# A minibinder for a peptidyl-lys metalloendopeptidase

Let's begin with a tyrosine. It sat on a loop at one end of our site, offering a broad aromatic face beside a glutamine on a neighbouring helix. Both belonged to our target, the peptidyl-lys metalloendopeptidase of Rhizoctonia solani AG-3.

The target sequence: MRELSLATATRPISSLSKSSTFRKRNLLFESCTDDQQSSITGAATLANAMVEHANKELNAPTVKKVHSRYQTWFGHYDQLRHHIVKKHFLSLSGQATTFTYDCGTCPSKFGSSNAWMYAYAQTHPDTAKEMYLCEGFWKRPRHNADSKPALLVNALSRFPEYGGTTDYYITPTEVEKLAAHNPEGAIQNAENYKRL

The starting design, an 80-residue minibinder: MTDEEKKEHFKKLFKNAGQIIAEFLKDNPPKTKEEARELLDKRMKHFKETFAKSNPEIKPEDLDKIYNEAMKEFIEKIKK

All the structures here were predicted by computer, and every outcome was calculated from their interfaces rather than measured.

That tyrosine was the target's Y168, and the glutamine was Q188. The binder's second helix lay against them and the nearby E184. Its first helix ran from the target's loops around P125 and P160 to a helical patch formed by Q79, L80, H83, I84 and K87. Each trial altered the current lead, the best design up to that point, and was compared with it.

## Beside the tyrosine

Trial 1 made the change T50L, on the binder's second helix, and the result was predicted to bind better. The threonine had rested on the target's Y168 and Q188 and hydrogen-bonded to the glutamine. Leucine gave up the bond but still touched both residues. Its larger nonpolar surface probably covered the tyrosine more effectively, and this design became the current lead.

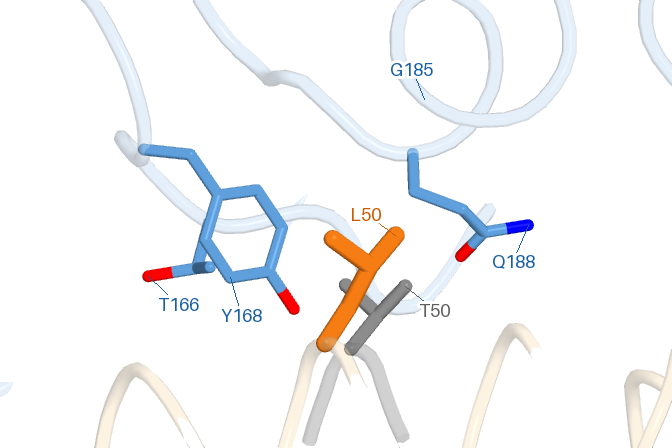
T50L beside target Y168 and Q188, with the old side chain gray, the new one orange and the target's residues blue. Each close-up shows one of several predicted models, with close polar atoms joined by dashes; the text goes by what most predictions agree on, which may be fewer bonds.

Trial 2 combined L50T with S54A, a turn further along, and predicted binding was worse. Both positions still met the target's Y168, but the binder shifted, and the restored threonine touched Q188 without recovering its hydrogen bond. That was consistent with a preference for leucine, although the alanine may have contributed. The lead kept L50 and S54.

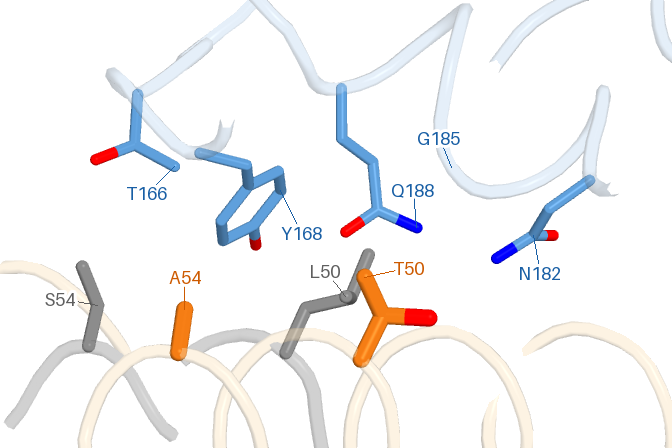
L50T and S54A near target Y168 and Q188.

## Along the first helix

In trial 3, H9N gave a design that was predicted to bind worse. In the current lead, this histidine leaned on the target's P160. The smaller asparagine found no lasting partner, and the pose moved, so perhaps the ring had helped to seat this end of the helix.

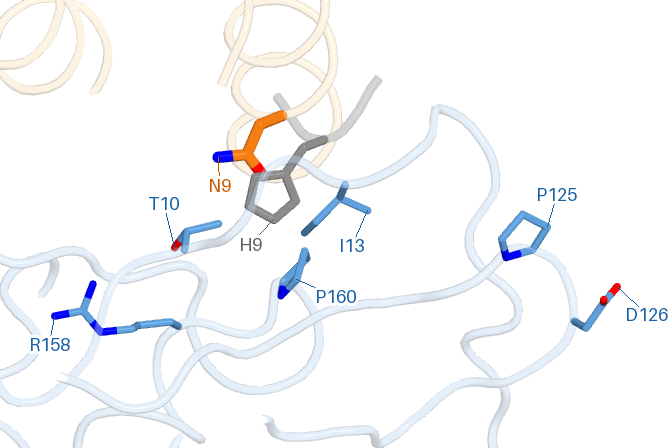
H9N near target P125 and P160.

Trial 4 tried H9M, and predicted binding stayed about the same. Methionine only grazed the target's Q122, T123 and P160. As the binder shifted, its I20 gained a backbone hydrogen bond to target H83, while its S54 left Y168. Those effects may have cancelled, and the histidine stayed.

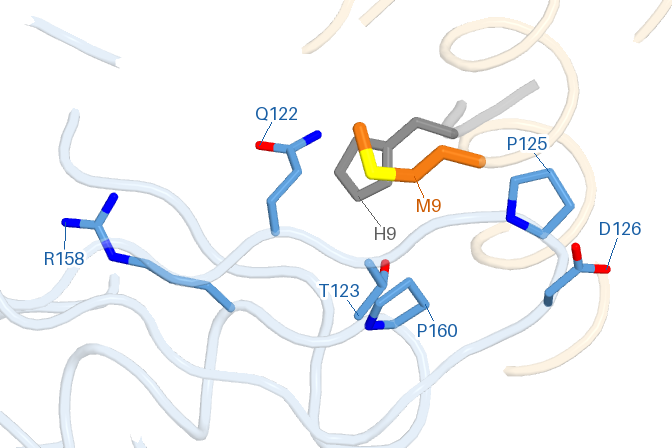
H9M near target Q122, T123 and P160.

Trial 5 brought together H9D, L13Q, I21V and E23M, and this variant was predicted to bind far worse. It could not be placed reliably on the target, so we had only the old contacts to reason from. The binder's H9 and L13 had touched target P160, with L13 also reaching G164; I21 had lain against L80 and I84, and E23 had brushed K87. Making nonpolar contacts polar or smaller could have been costly, but no single change could be blamed.

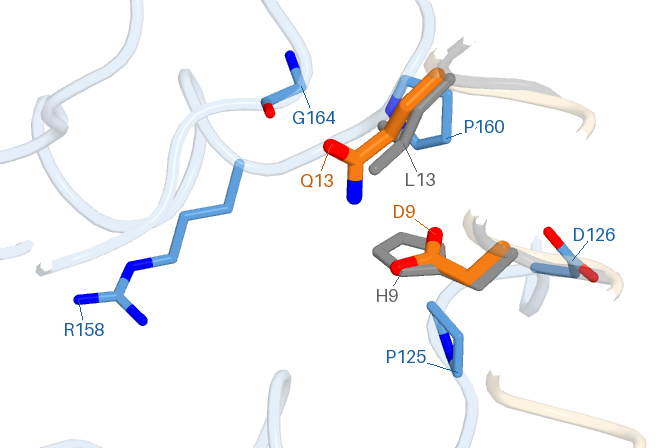
L13Q and H9D near target P160 and G164, with the variant laid onto the earlier design's pose.

With E23R and F24W, in trial 6, the prediction was for worse binding. Arginine lost the glutamate's faint contact with target K87, a residue whose charge it now shared. Tryptophan met the same target residues as phenylalanine had, Q79, L80 and H83. Either the charge reversal or the bulkier ring might have been responsible, and neither was kept.

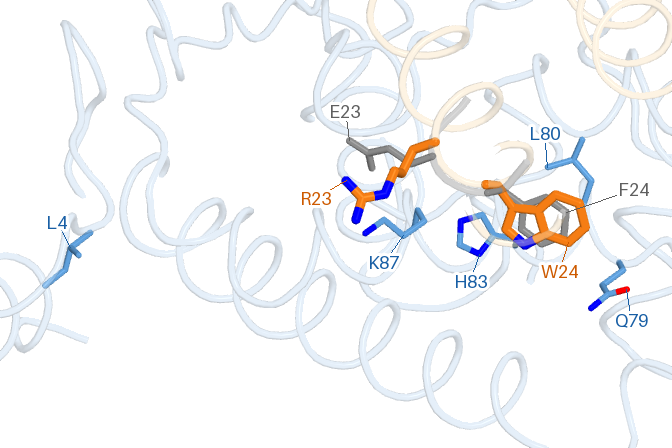
F24W and E23R beside target Q79, L80, H83 and K87.

Trial 7 introduced M1R, L13K, F24M and N28Q, and predicted binding became far worse. No trustworthy docked arrangement emerged. The binder's M1 had made no regular contact, and N28 had only skimmed target Q79. The likelier suspects were a charge replacing L13 against target P160 and G164, and a flexible chain replacing the ring of F24. The lead remained the design from trial 1.

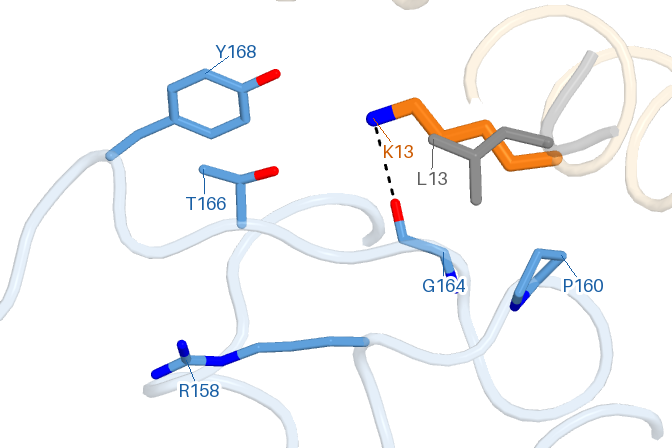
L13K near target P160 and G164.

## Around the glutamine

Trial 8 paired D41E with F47K on the second helix, and the pair was predicted to bind better. Position 41 stayed clear of the target with either acid. At 47, phenylalanine had rested against target Q188; lysine maintained that contact and added a hydrogen bond. This made the lysine the more plausible contributor, though it was not tested separately. Both changes entered the lead.

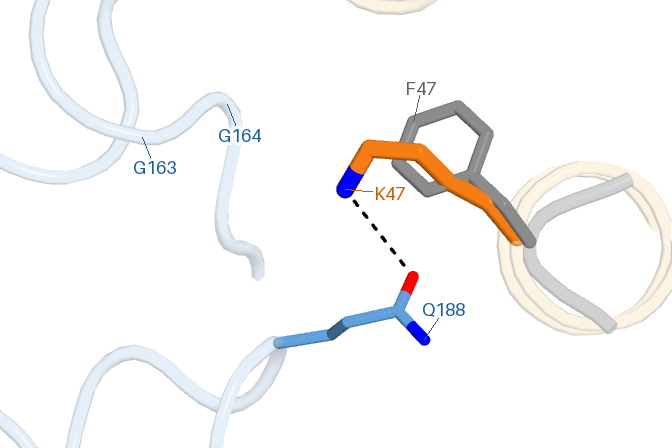
F47K near target G163, G164 and Q188.

Trial 9 made the changes H9V, E23D, H46F and N68D, yielding a design predicted to bind better. Positions 23 and 68 had no stable target contacts before or after, and valine at 9 sat only lightly against target T123 and P160. At 46, histidine had touched target E184 and hydrogen-bonded to Q188. Phenylalanine lost that bond but spread across E184, G185 and Q188, plausibly because a glycine leaves room for a flat ring.

Elsewhere, the binder's K12 gained a salt bridge to target E161, and its K42 came against E184. The credit could not be divided, and all four changes were carried forward.

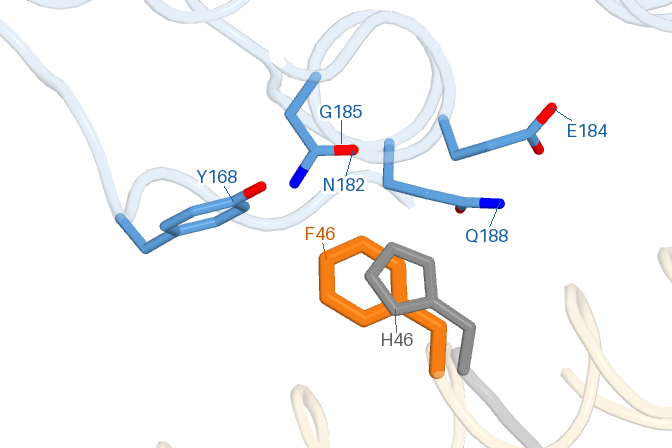
H46F against target E184, G185 and Q188.

## Across both helices

Trial 10 combined F24H with F46V and was predicted to bind far worse. Histidine at 24 kept the contacts with target Q79, L80 and H83, but put a more polar ring against the leucine. Valine at 46 reached only E184, leaving G185 and Q188 behind. Both changes reduced nonpolar surface, which probably mattered, and the lead kept its phenylalanines.

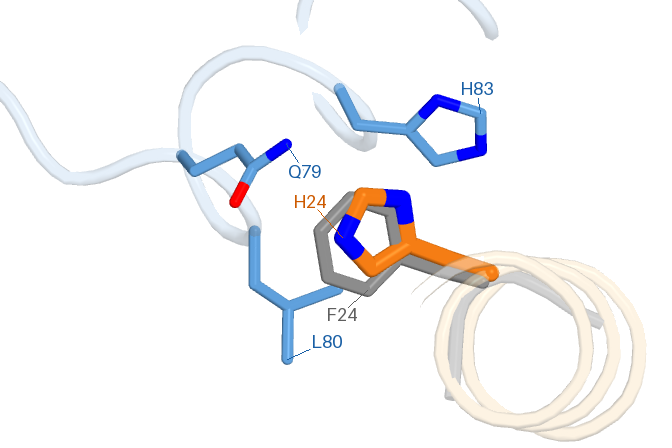
F24H against target Q79, L80 and H83.

Trial 11 tested V9E, which left predicted binding essentially unchanged. Glutamate replaced the valine's light contacts with a hydrogen bond to target T123, while the binder's K42 lost touch with E184. A bond at an exposed edge competes with water and may have been worth little. Valine stayed.

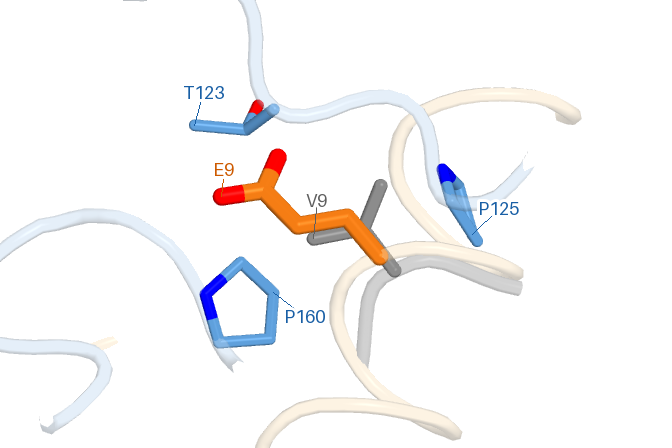
V9E near target T123, P125 and P160.

For trial 12, the changes were E5Q, F24H, R43K and L50Y, and the design was predicted to bind far worse. Position 5 still touched target H124, and histidine at 24 again kept its neighbours. The binder's R43 had formed salt bridges to target D78 and E184. Lysine retained the one to E184 and picked up contact with I84, but lost D78 and remained near the positive R81.

Tyrosine at 50 added target G185 to its contacts, while the binder's K42 left E184. The contacts alone did not explain so large a drop, although F24H had now appeared in two much poorer designs. None of these changes was adopted.

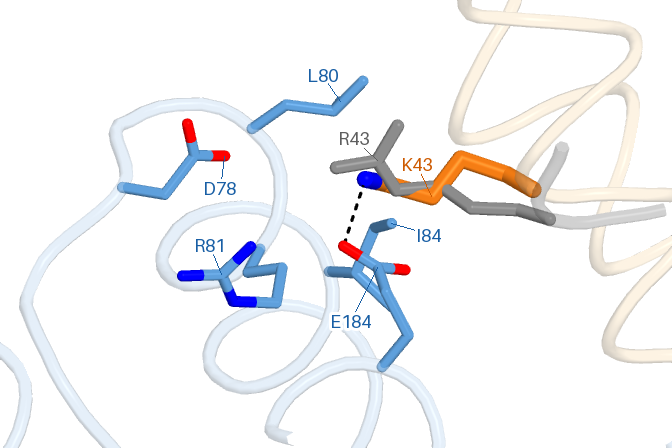
R43K among target D78, L80, R81, I84 and E184.

Trial 13 made the single change I20T, on the first helix, and binding was predicted to be worse. Both side chains touched target I84 and K87. Threonine, however, is smaller and carries a hydroxyl, so it probably made a poorer partner for the isoleucine and the carbon stem of the lysine. The lead retained I20.

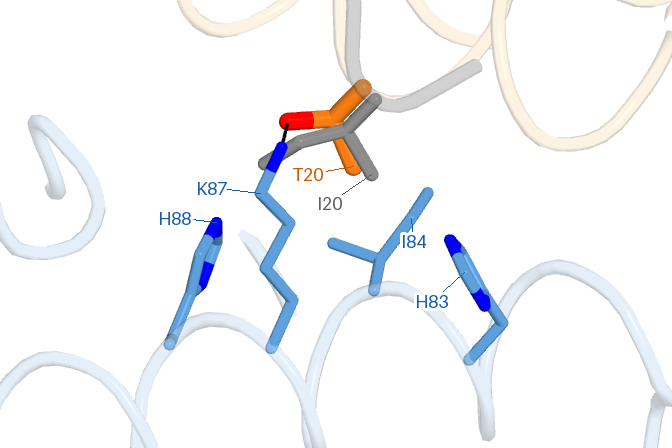
I20T beside target I84 and K87.

Trial 14 changed K47L, and the new design was predicted to bind better. In the current lead, the lysine had hydrogen-bonded to target Q188 and the backbone of G163 and G164. Leucine simply nestled against Q188.

Now look at its neighbour, the binder's R43. It lost its salt bridge to target D78, but gained contact with I187 and hydrogen bonds to Q188 and the backbone of E184. The binder's L13 also left P160, and K42 left E184. Leucine may have helped by letting the arginine settle differently while sparing the cost of stripping water from a lysine. This became the current lead.

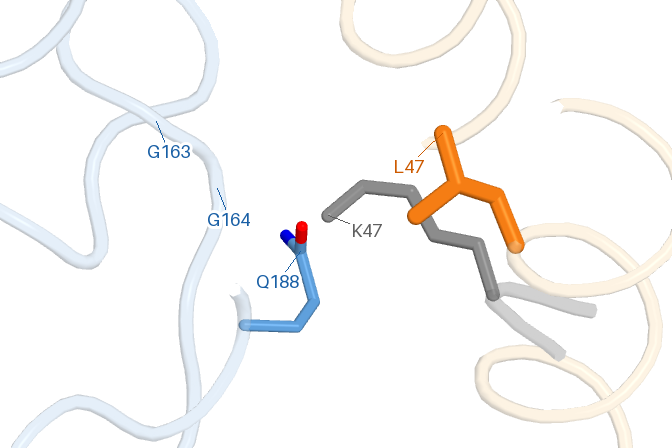
K47L near target G163, G164 and Q188.

Trial 15 put F24M together with R43V, and the prediction was for far worse binding. The variant had no dependable position on the target. It lacked the ring that had covered target Q79, L80 and H83, and valine could supply neither the arginine's salt bridge to E184 nor its side-chain hydrogen bonds. Either loss might have been serious, and both changes were set aside.

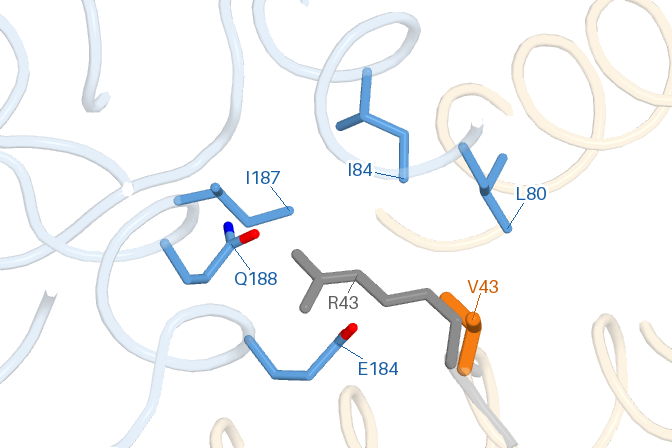
R43V near target E184, I187 and Q188, with the variant laid onto the earlier design's pose.

## The whole interface

The best design overall came from trial 14. It carried H9V, E23D, D41E, H46F, F47L, T50L and N68D relative to the start, and was predicted to bind far better, with a confidently modelled interface.

Its sequence: MTDEEKKEVFKKLFKNAGQIIADFLKDNPPKTKEEARELLEKRMKFLKELFAKSNPEIKPEDLDKIYDEAMKEFIEKIKK

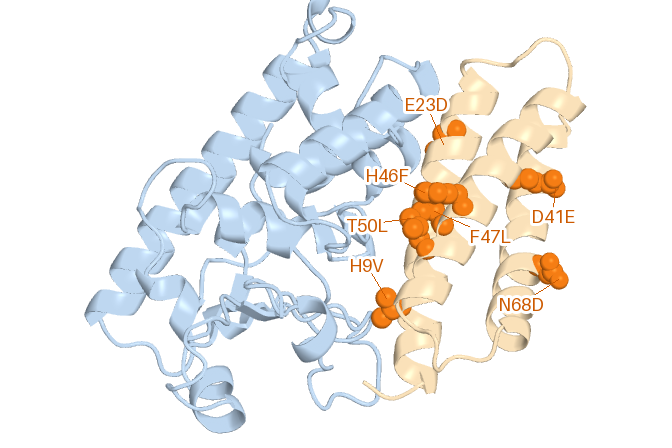
The whole final complex, with the target pale blue, the binder pale orange and the side chains that differ from the start as orange spheres.

So what did this target want? On the binder's second helix, the predictions favored nonpolar cover: leucine at 50 against target Y168 and Q188, leucine at 47 beside Q188, and phenylalanine at 46 over E184 and G185. Alongside them, arginine at 43 supplied a salt bridge to E184 and hydrogen bonds. The leucines were each supported by a single change, while the evidence for 43 and 46 came from combinations.

On the first helix, the predictions favored isoleucine at 20 against target I84 and K87, and phenylalanine at 24 against Q79, L80 and H83. Every design that replaced F24 or put a polar residue at 13 fared worse, though always with other changes present. The binder's K12 and N16 held onto target P160, and position 9 accepted several kinds of side chain, though asparagine did poorly.

The predictions therefore argued against shrinking these nonpolar side chains, making them polar, or giving up the arginine. They also cautioned against preserving a hydrogen bond for its own sake, since at both 47 and 50 a leucine was predicted to bind better than the residue that made one.